# Binding beside Asp146 on phosphoglycolate phosphatase: a swap-by-swap walkthrough

The residue that stands out at this site is an aspartate: a negative charge held between two prolines, next to a helix that shows the binder mostly greasy side chains. Any binder that settles here has to cover the grease and also live with that charge. The target is a bacterial phosphoglycolate phosphatase, an enzyme that removes the phosphate from 2-phosphoglycolate.

Target sequence: MRFEGVIFDLDGTLADTLEDLADSMNRVLALQGFPVHSYDAYRYFIGKGIKNLVAETLPPDKRSKEYVARSYELIIADYCKNYLVKTRLYDGIADLVNRLRGHGVKLAVFSNKPDDLTKRIVEALMGTESFEMVLGAQAGMPVKPDPVGALLISTHLGIAPGNILYLGDTDIDMMTANNAGMFAVGALWGFRTKDELLANGARAVIGHPLEMLQIMGI

Starting binder, a 68-residue minibinder: MEDIDELLEKFDLKAVLEAIISEMKNPKAREIYREVFEKLKTPEAKEEFLRVLYKYYLRKKENGDYYQ

Here is the predicted structure of the unmutated complex.
Amino acid sequence: MRFEGVIFDLDGTLADTLEDLADSMNRVLALQGFPVHSYDAYRYFIGKGIKNLVAETLPPDKRSKEYVARSYELIIADYCKNYLVKTRLYDGIADLVNRLRGHGVKLAVFSNKPDDLTKRIVEALMGTESFEMVLGAQAGMPVKPDPVGALLISTHLGIAPGNILYLGDTDIDMMTANNAGMFAVGALWGFRTKDELLANGARAVIGHPLEMLQIMGI
Amino acid sequence: MEDIDELLEKFDLKAVLEAIISEMKNPKAREIYREVFEKLKTPEAKEEFLRVLYKYYLRKKENGDYYQ
Repeated sequence: MRFEGVIFDLDGTLADTLEDLADSMNRVLALQGFPVHSYDAYRYFIGKGIKNLVAETLPPDKRSKEYVARSYELIIADYCKNYLVKTRLYDGIADLVNRLRGHGVKLAVFSNKPDDLTKRIVEALMGTESFEMVLGAQAGMPVKPDPVGALLISTHLGIAPGNILYLGDTDIDMMTANNAGMFAVGALWGFRTKDELLANGARAVIGHPLEMLQIMGI
Repeated sequence: MEDIDELLEKFDLKAVLEAIISEMKNPKAREIYREVFEKLKTPEAKEEFLRVLYKYYLRKKENGDYYQ
């Protein structure tokens, strides 16, 4: 078996988190009297971390350090209470994870979402014991597309990067996988288009989680 | 920076790491890369890490990017 490990992104890959995150951010915007955004717009705001989400969704003239810091505190407080209202695993993900574990493939989660929220969501939806490592954004650690987090996971799994498949749904994930020397697979059920994924280095794209078994030859 | 194969033949692995990360603007990123390097158990794993890091950082430097 060529691939001994799989890294999954969380948002738009394992779990459909779009509406809960958008609803939390829109409540924060509305509380401050600022324009809200459509769910479709949030497909492009999500993926670079919650601090970036705040900065991009605030009105251009309301992006001072003070507005960003305050809005960040507000969305964290809201989202910590509301992260499981609409959030569900994508169809086929639970089956895929079970099948990969059954073949002895080591699994990890890597997200630009804050580490404690990443762990909470994975625990609630699947249990963190389904994965060898669950890693979200940590203070001082560079976020995707910096490969350091993916390389840390590679070290933890004991698997060379070239033997790791990286499944994600955004351009940031494809760049991260390539920066880490891993095999980039684009998830078409998530936030971004096939063209965006291929343009940013996807080595393959799949329309359903179980199609990954064919890529892995299992 | 010079060819990574040449650096790895001429210098110990820690010195190669320091050469690569010395040009990074973010001091916390440098510290984290050192931590990852120290956690790797074998010279072979350290060398693979350095090759991946060198390739990535050289591309970012050519494009004028810095890391956050």

The aspartate is Asp146. Around it, the target offers a loop (Ala139 to Pro142), a helix face with Val148, Leu151, Leu152 and Thr155, a second loop (Ala160 to Gly162), and a patch around Asn179 and Ala180. The binder covers these with its third and fourth helices. In the starting model, Tyr33 made an H-bond to Asp146, and Tyr56 lay against Asp146, Pro147 and Asn179.

Everything below, shapes and outcomes alike, was computed from predicted structures of the interface; nothing was measured. Each mutant was compared with the current lead, which at first was the starting design.

## I32R/F49W

Two swaps came together here. Ile32, on the binder's third helix, sat against the target's Met141 and Val148. Phe49, on the fourth helix, covered the target's Leu151. The first swap put a long positive charge in place of a greasy side chain, and the second exchanged one aromatic for a bigger one.

Carrying I32R/F49W, the mutant was predicted to be impaired in binding relative to the current lead. The model could not place either new side chain with confidence, so there were no new contacts to read. A charged arginine facing Met141 and Val148 is a plausible problem, but the pair can't be split.

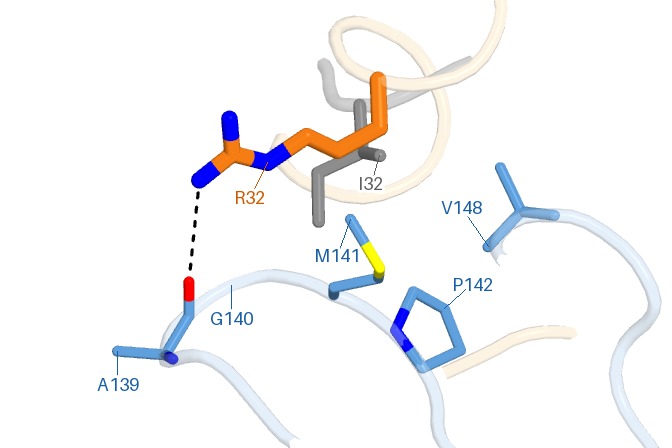
Close-up of I32R, with the old side chain in gray, the new one in orange and the target's Ala139, Gly140, Met141, Pro142 and Val148 in blue. These views use one predicted model apiece and draw its polar contacts as dashes; the text goes by what most predictions agree on, which may be fewer bonds.

## E48K

Glu48 is on the binder's fourth helix, at the rim of the interface, where it only grazed the target's Ala160, Pro161 and Gly162. The swap reversed its charge.

After E48K, the mutant was predicted to show a loss in affinity relative to the current lead. Lysine had no reliable modelled position. The glutamate's contacts were so light, and so free of charged partners, that they don't explain the drop.

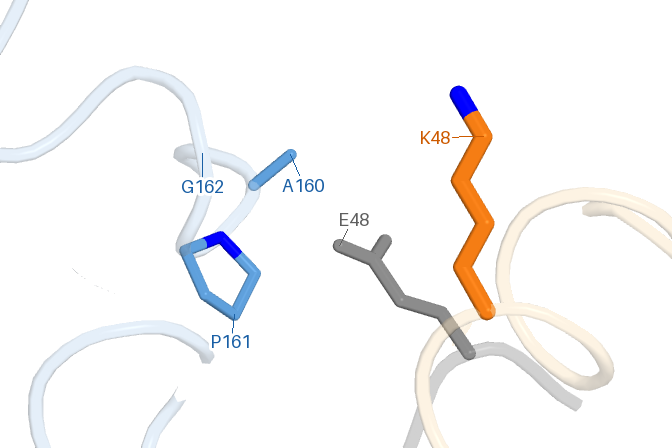
Close-up of E48K, with the target's Ala160, Pro161 and Gly162.

## Y67H

Tyr67 lies in the binder's C-terminal tail and had no lasting contact with the target. The swap gave a smaller, more polar ring.

Y67H vs. the current lead, in predicted binding: a tie. His67 had no lasting contact either, which fits a position that sits away from the target. The lead kept its tyrosine.

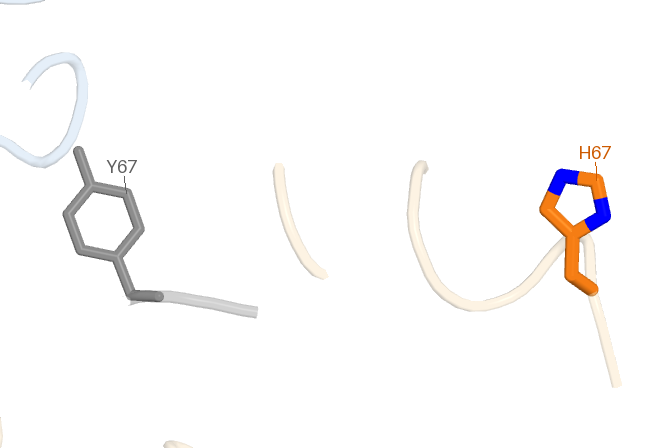
Close-up of Y67H, with the old binder laid onto the new pose and no target residue close enough to be drawn.

## A29M

Ala29, near the start of the binder's third helix, rested on the target's Pro142. Methionine is also nonpolar but much longer.

As a result of A29M, predicted affinity decreased. The methionine could not be placed confidently. My inference is one of size: alanine fits closely against Pro142, and a longer side chain probably has too little room.

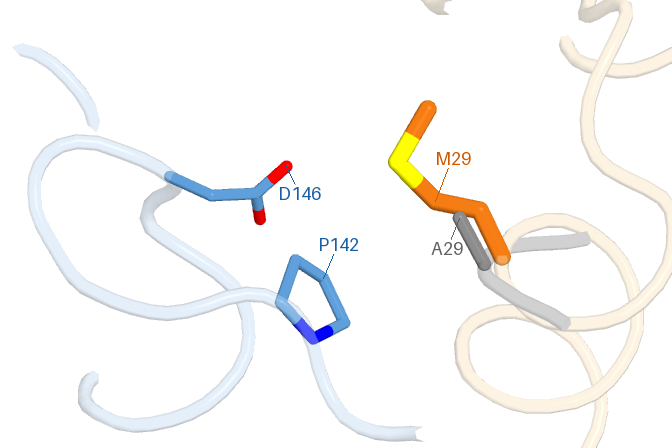
Close-up of A29M, with the target's Pro142 and Asp146.

## V52I

Val52 is one turn along the fourth helix from Glu48, and it touched the target's Ala180. Isoleucine keeps the greasy character and adds one carbon.

Carrying V52I, the mutant was predicted to be improved in binding over the current lead. Ile52 still covered Ala180 and now also reached Leu151 and Pro161. The likely reason is that the slightly larger side chain buried more nonpolar surface. V52I was carried forward into the new lead.

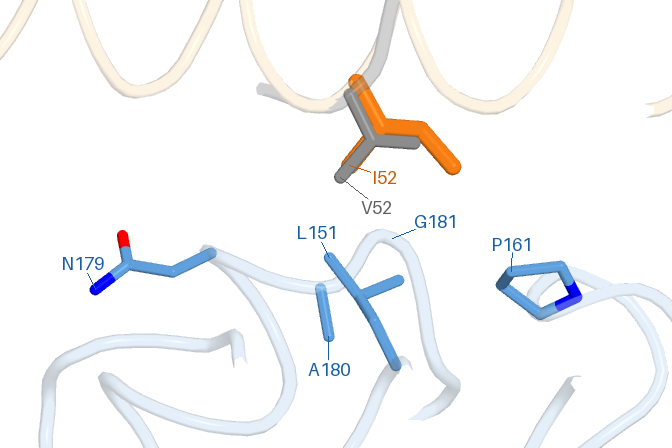
Close-up of V52I, with the target's Leu151, Pro161, Asn179, Ala180 and Gly181.

## E48K/F49A

This mutant put the charge reversal at position 48 into the new lead and cut Phe49 down to alanine. Glu48 still only brushed Ala160 and Pro161, while Phe49 lay on the target's Leu151.

After E48K/F49A, the mutant was predicted to show a large loss in affinity relative to the current lead. Neither new side chain had a trustworthy position. Alanine is too small to replace the phenylalanine's cover over Leu151, which may have contributed. E48K alone had already looked harmful in the earlier lead, though, so the shares stay unknown.

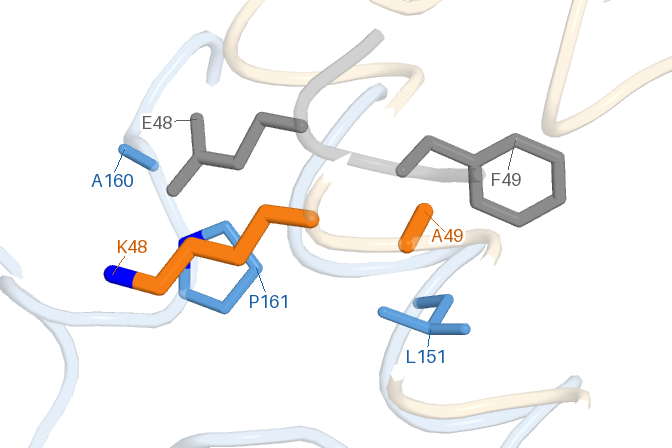
Close-up of E48K/F49A, with the target's Leu151, Ala160 and Pro161.

## Y33F

Tyr33, on the third helix, did two jobs: it made an H-bond to the target's Asp146 and lay against Val148. Phenylalanine keeps the ring and drops only the hydroxyl.

Y33F vs. the current lead, in predicted binding: a large advantage to the lead. Phe33 had no confident placement. Phenylalanine's side chain cannot form an H-bond, so the probable cost was an unanswered Asp146.

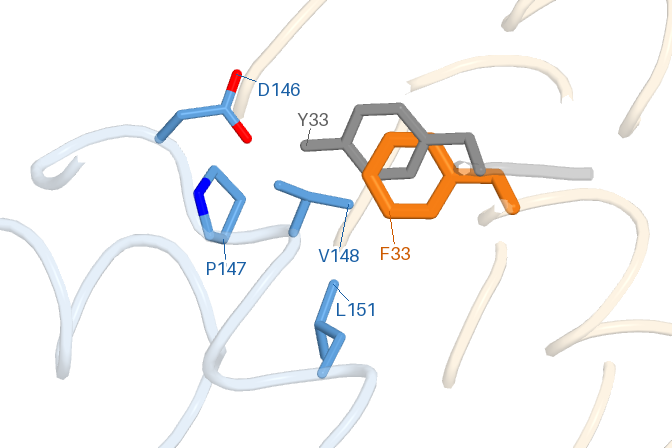
Close-up of Y33F, with the target's Asp146, Pro147, Val148 and Leu151.

## E48I

Position 48 again, this time with a greasy side chain in place of the glutamate that skimmed Ala160 and Pro161. On paper, isoleucine could suit those two nonpolar neighbors.

As a result of E48I, predicted affinity decreased sharply. The isoleucine's position was uncertain. Lysine and isoleucine have little in common except that both remove the negative charge, so the charge itself may matter here, though the contacts don't show why.

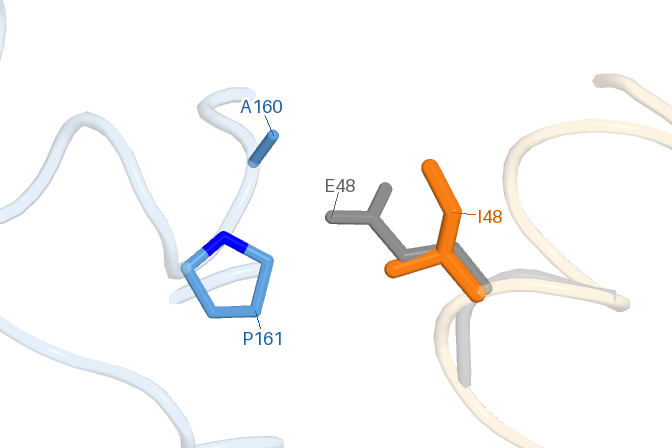
Close-up of E48I, with the target's Ala160 and Pro161.

## Y56L

Tyr56, on the fourth helix, lay across the target's Asp146, Pro147 and Asn179. Leucine is nonpolar, smaller, and has no ring.

Carrying Y56L, the mutant was predicted to be strongly impaired in binding relative to the current lead. Leu56 could not be placed reliably. The likely reason is that leucine lacks the broad aromatic face that covered those three residues.

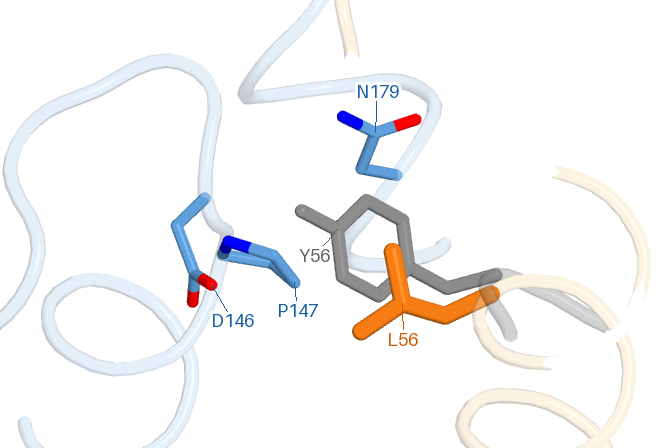
Close-up of Y56L, with the target's Asp146, Pro147 and Asn179.

## V36F

Val36 sits one turn past Ile32 on the third helix and pressed against the target's Leu152. Phenylalanine is greasy too, but far bulkier.

After V36F, the mutant was predicted to show a large loss in affinity relative to the current lead. The new ring had no dependable position. Polarity can't be the issue, so size is the natural suspect: the space beside Leu152 seems to suit a small side chain.

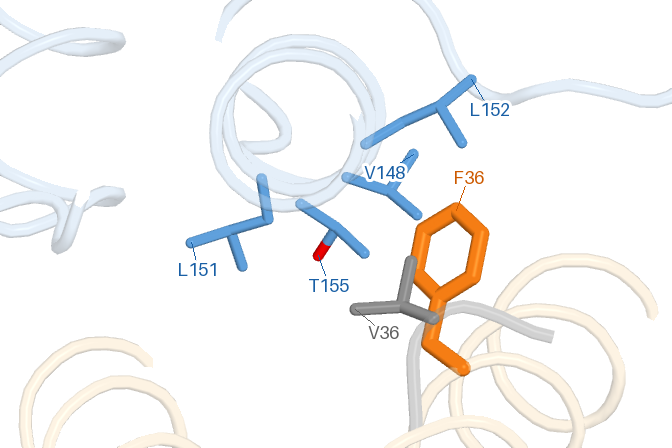
Close-up of V36F, with the target's Val148, Leu151, Leu152 and Thr155.

## K39Y/L40G

These two swaps fell where the third helix runs into a loop. Lys39 made only slight contact with the target's Leu152 and Thr155, and Leu40 rested on Thr155. One position gained an aromatic ring, and the other lost its side chain.

K39Y/L40G vs. the current lead, in predicted binding: advantage to the lead. Yet Tyr39 lay on Thr155 and made an H-bond to its backbone, Val36 also touched Thr155, and Tyr67 reached Pro145. Gly40 touched nothing lasting. With contacts both gained and lost, the model doesn't explain the result.

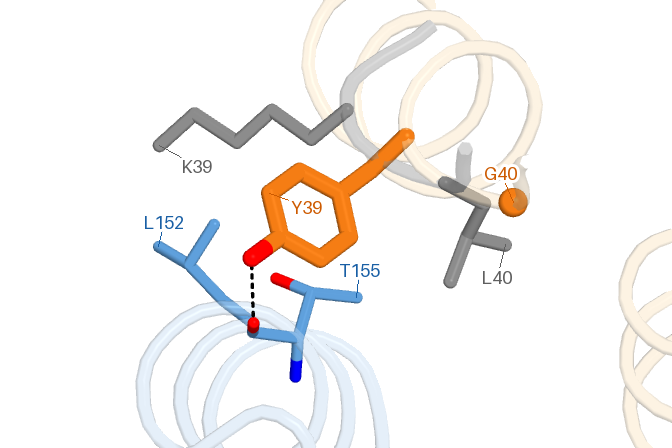
Close-up of K39Y/L40G, with the target's Leu152 and Thr155.

## L40N

Here position 40 changed alone. The leucine that rested on Thr155 became asparagine, similar in size but polar.

As a result of L40N, predicted affinity increased. Asn40 itself only skimmed Thr155, while the neighboring Lys39 now lay against it. A polar side chain may simply be more at home in this loop beside a polar threonine. L40N joined V52I in the new lead.

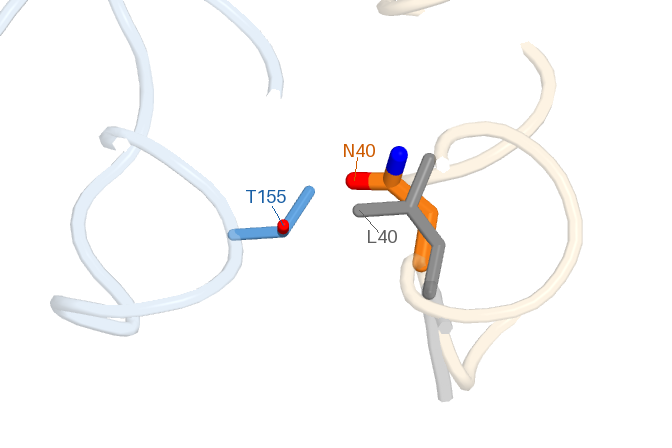
Close-up of L40N, with the target's Thr155.

## I32V/I52L

Both swaps traded one greasy side chain for another. Ile32 touched Met141 and Val148. Ile52, carried in the lead, touched Leu151, Pro161 and Ala180. Valine is one carbon shorter than isoleucine, whereas leucine is the same size with a different branching.

Carrying I32V/I52L, the mutant was predicted to be strongly impaired in binding relative to the current lead. Val32 kept both of its contacts. Leu52 kept Pro161 and Ala180 but lost Leu151. That loss is the visible difference, but it looks small beside the size of the drop, and the two swaps weren't separated.

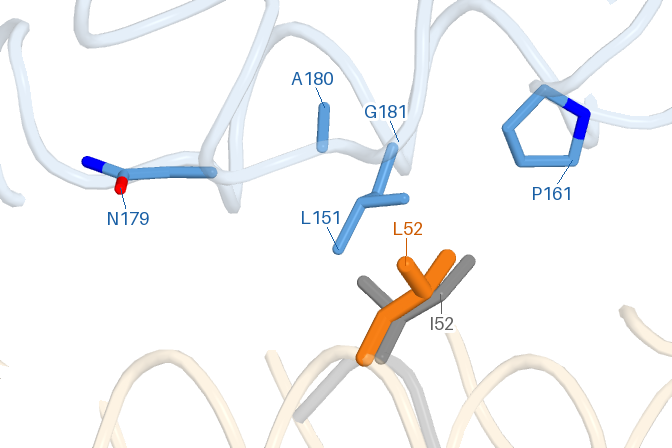
Close-up of I52L, with the target's Leu151, Pro161, Asn179, Ala180 and Gly181.

## I32L/Q68F

Position 32 changed again, from isoleucine on Met141 and Val148 to leucine. Alongside it, Gln68, the binder's last residue, with no lasting target contact, became phenylalanine.

After I32L/Q68F, the mutant was predicted to show a large gain in affinity over the current lead. Leu32 touched the same two residues, and Phe68 touched nothing steadily. The new contacts appeared elsewhere: Tyr33 added an H-bond to the backbone of Val148, and Glu35 lay against Leu152. A small resettling of the third helix might account for this, but neither swap can claim the credit. Both were carried forward.

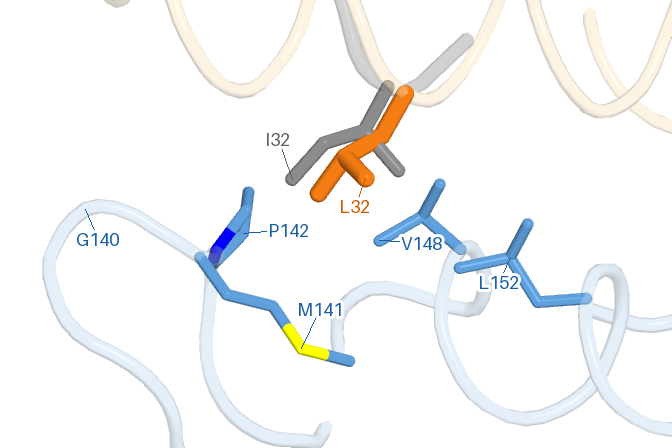
Close-up of I32L, with the target's Gly140, Met141, Pro142, Val148 and Leu152.

## V36F/R59L

The bulky ring returned at position 36, where valine now touched both Leu151 and Leu152. With it, Arg59 on the fourth helix, which made an H-bond to the target's Asn179, became leucine.

V36F/R59L vs. the current lead, in predicted binding: a large advantage to the lead. The binder sat differently on the target, with Phe36 against Met133, Leu135 and Leu152, and Leu59 without a steady partner. Leucine's side chain can't form the H-bond to Asn179. V36F had also done badly alone, in an earlier lead, so R59L's share is unclear.

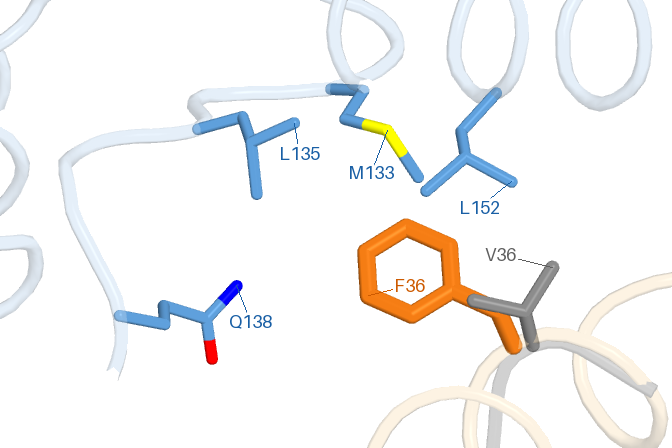
Close-up of V36F, with the old binder laid onto the new pose and the target's Met133, Leu135, Gln138 and Leu152.

## Y56F

Tyr56 now made an H-bond to Asp146 as well as covering Asp146, Pro147 and Asn179. Phenylalanine removes the hydroxyl and leaves the ring.

As a result of Y56F, predicted affinity held. Phe56 covered the same three residues without the H-bond. The ring seems to do most of the work here, in line with the poor showing of leucine. The lead kept its tyrosine.

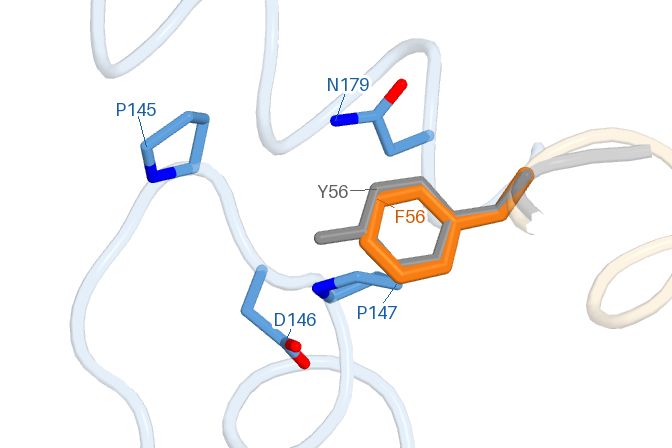
Close-up of Y56F, with the target's Pro145, Asp146, Pro147 and Asn179.

## Where the design ended up

The best design was the one that carried V52I, L40N, I32L and Q68F. It was predicted to bind far better than the starting design, with a confidently modelled interface.

Final binder: MEDIDELLEKFDLKAVLEAIISEMKNPKARELYREVFEKNKTPEAKEEFLRILYKYYLRKKENGDYYF

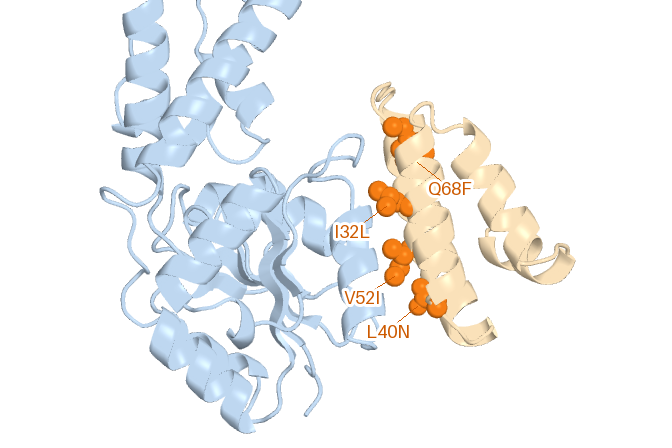
The whole final complex, with the target in pale blue, the binder in pale orange and the side chains that differ from the start as orange spheres.

## What this target wants from a binder

The predictions favor meeting Asp146 with a tyrosine at position 33. Its hydroxyl looked essential there, while at position 56 the aromatic ring mattered and the hydroxyl seemed optional.

Along the greasy helix face, they favor nonpolar side chains of carefully chosen size: alanine at 29 against Pro142, valine at 36 against Leu151 and Leu152, and isoleucine at 52, reaching Leu151, Pro161 and Ala180. Methionine at 29 and phenylalanine at 36 were both predicted to hurt. Leucine at 32 belongs to the best design, but it arrived with Q68F, so its own value is unproven. Phenylalanine at 49 covers Leu151 and is worth keeping, although both of its replacements were tried only alongside other swaps.

At the edges, the predictions favor asparagine at 40 near Thr155 and glutamate at 48, even though the contacts don't explain the latter. Arg59's H-bond to Asn179 looks useful but was never tested alone. What to avoid is bulk where the fit is close, loss of the hydroxyl facing Asp146, and, more tentatively, a charge against Met141 and Val148.